# Nanobody substitutions against phage tail protein E

Target, phage tail protein E: MTSKATTTAHVSDAIELDSPVKRGEQTIDSLTLRKPTAGELRGVNLSDVLQLQTDALIKLIPRLSAPSLTEHEVRNMDPADLVQCGGEIAGFLLTKRAKGEAA

Starting nanobody, numbered sequentially rather than by an antibody scheme: QLQLVESGGGLVQPGGSLRLSCAASGFAFEFSFMAWVRQPHGKGLEYIATIMFVGNLTWYSDSVKGRFTISRDNAKNTLYLQMNSLKPEDTAMYYCAKTRYARLKKGKIEYKGQGTQVTVSS

Backbone model:
Amino acid sequence: MTSKATTTAHVSDAIELDSPVKRGEQTIDSLTLRKPTAGELRGVNLSDVLQLQTDALIKLIPRLSAPSLTEHEVRNMDPADLVQCGGEIAGFLLTKRAKGEAA
Amino acid sequence: QLQLVESGGGLVQPGGSLRLSCAASGFAFEFSFMAWVRQPHGKGLEYIATIMFVGNLTWYSDSVKGRFTISRDNAKNTLYLQMNSLKPEDTAMYYCAKTRYARLKKGKIEYKGQGTQVTVSS
Repeated sequence: MTSKATTTAHVSDAIELDSPVKRGEQTIDSLTLRKPTAGELRGVNLSDVLQLQTDALIKLIPRLSAPSLTEHEVRNMDPADLVQCGGEIAGFLLTKRAKGEAA
Repeated sequence: QLQLVESGGGLVQPGGSLRLSCAASGFAFEFSFMAWVRQPHGKGLEYIATIMFVGNLTWYSDSVKGRFTISRDNAKNTLYLQMNSLKPEDTAMYYCAKTRYARLKKGKIEYKGQGTQVTVSS
């Protein structure tokens, strides 16, 4: 008998892109973002992430997205899609209280 | 406690204007996507407008575009909806919503207030 404990997922719900990313013949129309580790935040100011500063998101999204986006692709994202990605990342950094999840 | 409290509704004649307000508390308003949705009596929710937490990017349904303006004041934790050129078909319960996505018609409402009634009638 084998039973494994289910590990809590640190991955966002799928983000449907308003402007799909084109990569030659491939079209990326959705992505997920995972919770960053401390190492993955290297070189990125946390307050800039919480304020959705473009430079911070351009650096961080390629490290966290599936499928993995390049910085060039992130730089050219529809602003609404970029903000969606930033919102999910900021959510990983906020406590439950700040997100309003605890009564 | 998370709360969204709408106000500013009422009875108004066609062509009139109203400004709705939504006082928000219990969450980081400045990092939240916010929206107005409405529900005409006996019908489903209709998405009206969304606003990003970096305040200049907005989206409107075609039914209200050009007549309604969504705005927010992060210092006051308040969301607004300016409604001009009101029509009888705008009659509905109007709700302030905390949403997960910038575009409500694909997004999920995380929390919705109790609403404020807007009635447009001669």

Everything said here about structures and binding was drawn from computed predictions, not from measurements.

## Design 1: F33L/R103Y

The binder's Phe33, which lay against target Val83, became leucine, and Arg103, salt-bridged to target Asp18, became tyrosine. Predicted affinity was lower than for the starting nanobody, which remained the current lead. No reliable pose emerged, and either the smaller hydrophobic group or the lost charge could have been responsible.

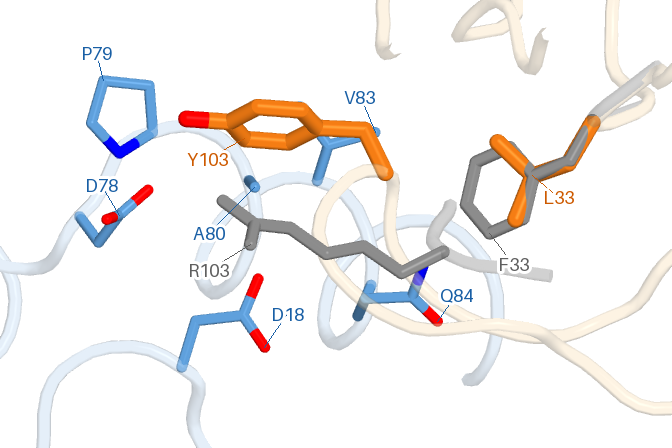
F33L/R103Y near target Asp18 and Val83, with old side chains gray, new ones orange and target residues blue. Here and below, any dashes link polar atoms that lie close in one sampled model; a bond that most other predictions lack is treated as absent in the text.

## Design 2: F27R/A102L

Arginine replaced Phe27, which grazed target residues Arg97 to Gly100, and leucine replaced Ala102, which just reached target Gln84. The pair lowered predicted affinity. The binder could not be placed with confidence, and such faint original contacts offered little explanation.

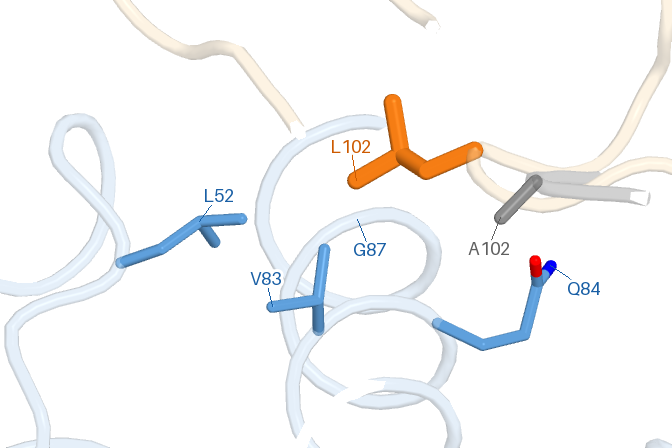
A102L with target Leu52, Val83, Gln84 and Gly87.

## Design 3: R100W/Y101L

Before these substitutions, Arg100 formed salt bridges with target Asp13 and Glu88, while Tyr101 touched target Gln84 and hydrogen-bonded to the backbone of target Ala14. With tryptophan and leucine there, predicted affinity was lower. The pose was uncertain, but hydrophobic side chains plausibly suited this acidic patch poorly.

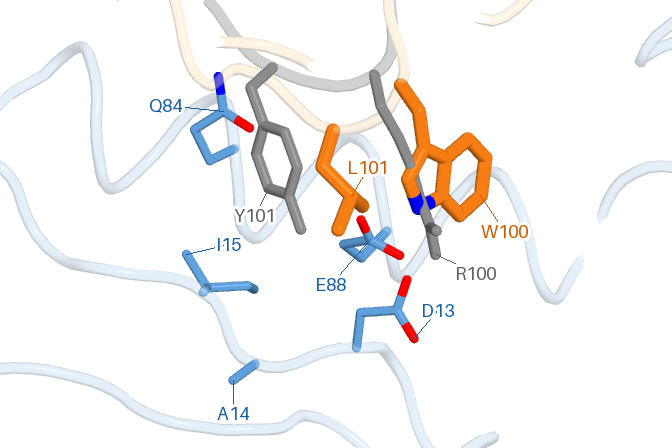
R100W/Y101L with target Asp13, Ala14, Gln84 and Glu88.

## Design 4: A28S/F33Y

Hydroxyls were added to Ala28, which touched target Ala98 and shared a backbone hydrogen bond with it, and to Phe33, beside target Val83. Predicted affinity came out lower, with no dependable pose. Burying an unpaired hydroxyl is costly, which might have mattered at either site.

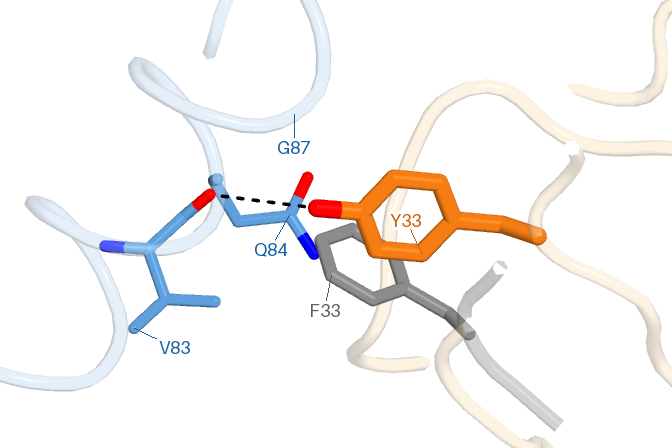
F33Y with target Val83, Gln84 and Gly87.

## Design 5: A102L/K108N

Ala102 and Lys108, in marginal contact with target Gln84 and Asp13 respectively, became leucine and asparagine. This design had lower predicted affinity and no trustworthy placement. Removing a positive charge near an aspartate may have hurt, though that substitution was not tested alone.

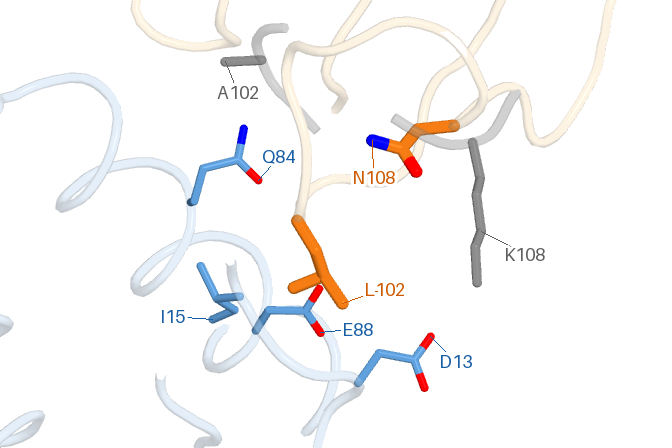
A102L/K108N with target Asp13, Ile15, Gln84 and Glu88.

## Design 6: A102W

Ala102, at the edge of target Gln84, was enlarged to tryptophan. Predicted affinity was essentially unchanged, so the starting nanobody stayed the current lead. Trp102 lay against target Ala80, Val83 and Gln84, hydrogen-bonding to the Ala80 backbone and, through its own backbone, to Gln84. Binder Lys105 also gained a salt bridge to target Asp18. The site apparently had room, but the added contacts brought no net benefit.

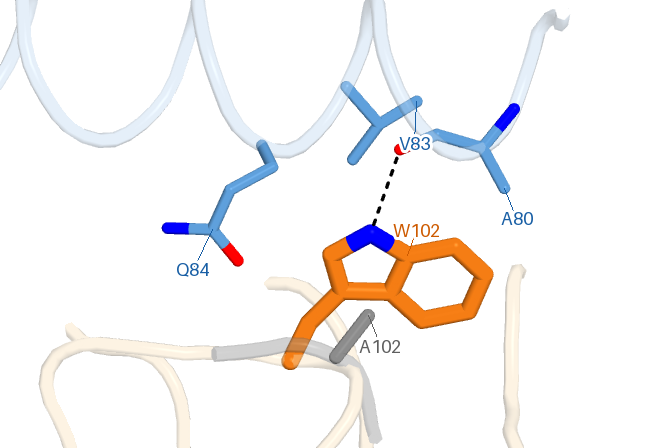
A102W with target Ala80, Val83 and Gln84.

## Design 7: F31W/R103Q

Phe31, nestled against target Leu50 and Leu94, became tryptophan, and Arg103, the partner of target Asp18, became glutamine. The result was lower predicted affinity. Without a credible pose, crowding by the larger ring and loss of the salt bridge both remained possible causes.

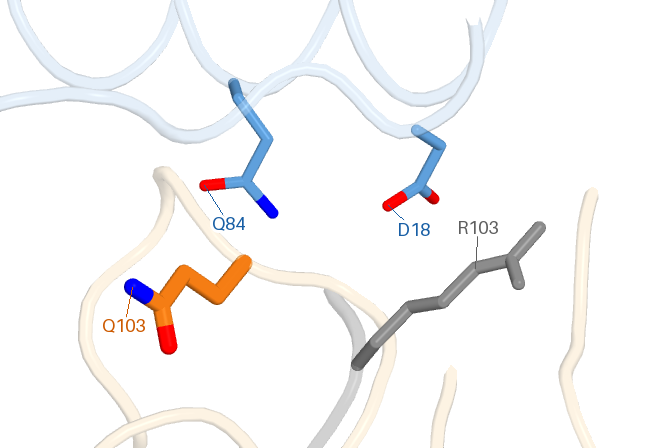
R103Q with target Asp18 and Gln84.

## Design 8: F53Y

Tyrosine replaced Phe53, which rested on target Leu52 and Gly87. Predicted affinity was higher, and this design became the current lead. Tyr53 kept the Leu52 contact and hydrogen-bonded to the backbone of target Leu50. Adding a polar anchor while keeping the ring probably outweighed the loss of binder Tyr101's bond to target Ala14.

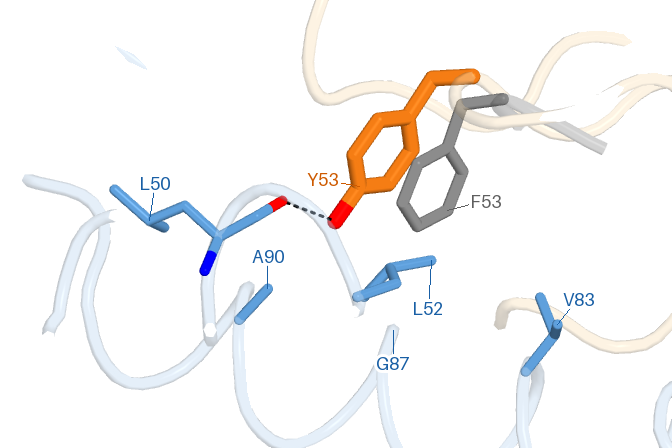
F53Y with target Leu50, Leu52 and Gly87.

## Design 9: Y53R/K108R

Arginine replaced both Tyr53, which engaged target Leu50 and Leu52, and Lys108, which had no stable partner. Predicted affinity was far lower than the current lead's, and no convincing pose formed. Exchanging a ring for a charge beside leucines seemed the likelier cause, although the substitutions were not separated.

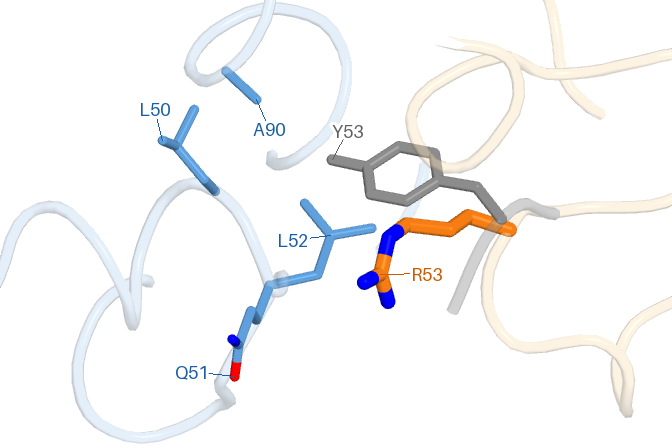
Y53R with target Leu50, Gln51, Leu52 and Ala90.

## Design 10: L104G

Leu104, which made no lasting contact with the target, was reduced to glycine. Far lower predicted affinity followed, with an unresolved pose. Direct contacts did not explain this; glycine may have loosened the loop carrying binder Arg100 and Arg103.

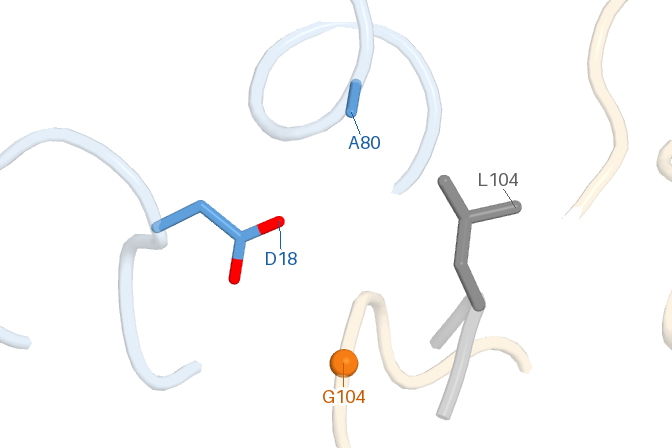
L104G with target Asp18 and Ala80.

## Design 11: L57F/A102L

Leu57, lacking a consistent target contact, became phenylalanine, and Ala102, which skimmed target Val83 and Gln84, became leucine. Together they gave higher predicted affinity, and both were carried forward.

Phe57 met target Pro79 and Val83, while Leu102 touched target Ala80 and hydrogen-bonded through its backbone to target Gln84. Binder Phe33 and Met52 also reached target Leu52. Broader hydrophobic coverage was the likely reason.

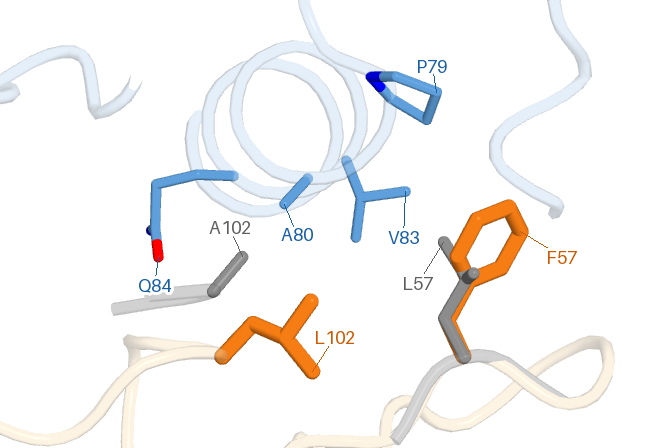
L57F/A102L with target Pro79, Ala80, Val83 and Gln84.

## Design 12: M52A

The binder's Met52, in contact with target Leu52 and Val83, was shortened to alanine. Predicted affinity was far higher, making this the current lead.

Ala52 hardly reached Val83, but binder Val54 now met target Leu52, Phe57 met target Ala80, and Tyr101 hydrogen-bonded to target Asp13. Packing was lost between Tyr53 and target Leu50 and between Leu102 and target Ala80. Removing bulk may have let the neighboring binder residues settle more favorably.

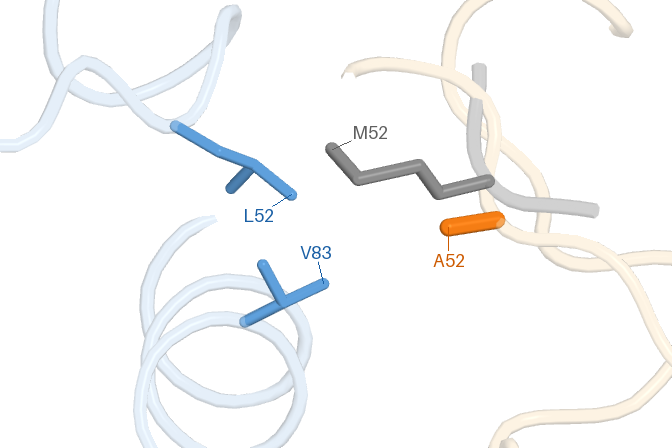
M52A with target Leu52 and Val83.

## Design 13: L102A

Leu102, which touched target Val83 and bonded through its backbone to target Gln84, reverted to alanine. The reversal lowered predicted affinity, so leucine stayed.

Ala102 held on to Gln84 but not Val83. Binder Lys98 lost its hydrogen bond to the backbone of target Lys99, although Tyr101 gained packing with target Asp13 and Glu88. Leucine probably helped through fit rather than sheer size, since tryptophan had brought no gain in the starting nanobody.

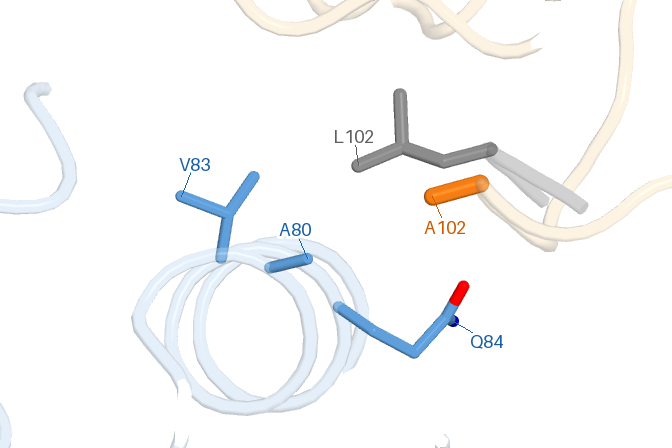
L102A with target Ala80, Val83 and Gln84.

## Design 14: V54Y/K106Y

Tyrosines replaced Val54, which sat against target Gln51 and Leu52, and Lys106, which hydrogen-bonded to the backbone of target Ala14. Predicted affinity ended up far lower.

Tyr54 kept only Gln51, while Tyr106 touched and hydrogen-bonded to target Glu16. Binder Tyr53 and Tyr101 lost their bonds to target Leu50 and Asp13, and Phe57 left target Ala80. These scattered losses suggested that one or both rings had shifted the interface.

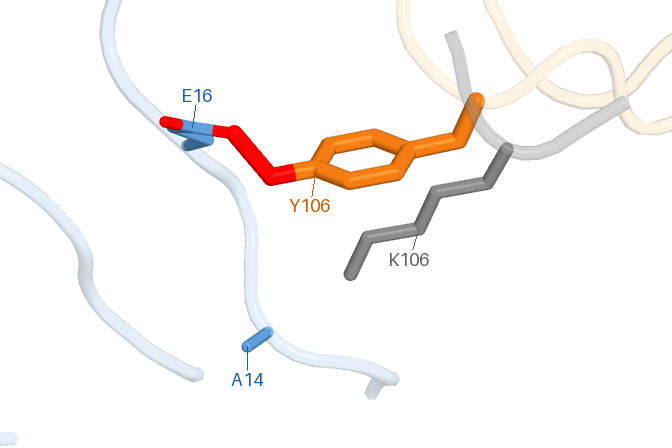
K106Y with target Ala14 and Glu16.

## Design 15: F57V/Y101R

Phe57, covering target Pro79, Ala80 and Val83, became valine, and Tyr101, hydrogen-bonded to target Asp13, became arginine. With higher predicted affinity, this design took over as the current lead.

Val57 retained Ala80 and Val83. Arg101 bonded to the backbones of target Asp13 and Ala14 and formed a salt bridge with target Glu88. Better charge complementarity plausibly helped, though valine's share could not be separated.

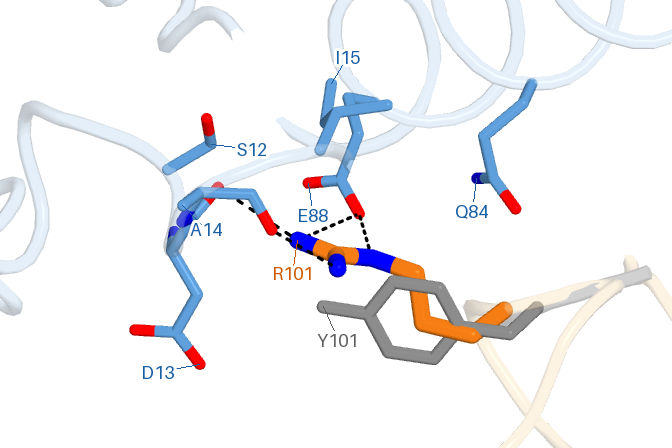
Y101R with target Asp13, Ala14 and Glu88.

## Design 16: R101S

Serine replaced Arg101, which linked target Asp13, Ala14 and Glu88. Predicted affinity was lower, and arginine was kept. Ser101 hydrogen-bonded to target Gln84 instead, and binder Phe33 lost contact with target Leu52. This single substitution suggested that reach and positive charge were useful here.

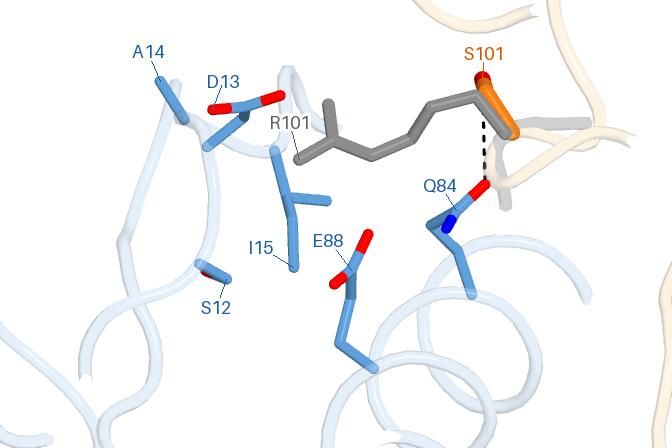
R101S with target Asp13, Ala14, Gln84 and Glu88.

## The resulting nanobody: M52A/F53Y/L57V/Y101R/A102L

Design 15 was the best overall, with a confidently modelled interface and far higher predicted affinity than the starting nanobody.

Its sequence: QLQLVESGGGLVQPGGSLRLSCAASGFAFEFSFMAWVRQPHGKGLEYIATIAYVGNVTWYSDSVKGRFTISRDNAKNTLYLQMNSLKPEDTAMYYCAKTRRLRLKKGKIEYKGQGTQVTVSS

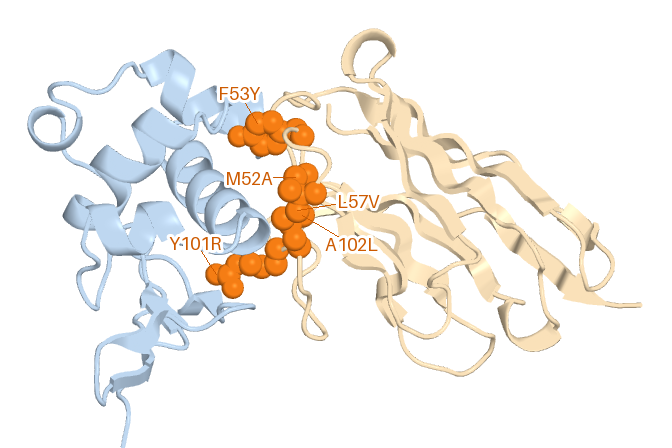
The whole complex, with the target pale blue, the binder pale orange and the side chains changed from the start as orange spheres.

## What the predictions favored

Against the target's hydrophobic surface, the predictions favored aromatic rings mixed with compact side chains. Binder Phe31 covered target Leu50 and Leu94, Phe33 covered target Leu52 and Val83, and Tyr53 combined packing with a hydrogen bond to the target backbone. Alanine was strongly preferred to methionine at binder position 52, and leucine to alanine at 102, while valines served at 54 and 57.

Along the acidic surface, they favored long, positive side chains. Binder Arg100 and Arg101 paired with target Glu88, Arg103 with target Asp18, Lys105 with target Glu16, and Lys108 with target Asp13. Of these, only Arg101 was tested alone. Binder Ala28 and Lys98 also held the target backbone at Ala98 and Lys99.

The predictions disfavored glycine at binder position 104 and serine at 101. Paired substitutions argued, less certainly, against removing positive charges, altering Phe31 or Phe33, placing arginine at 53 or enlarging Val54.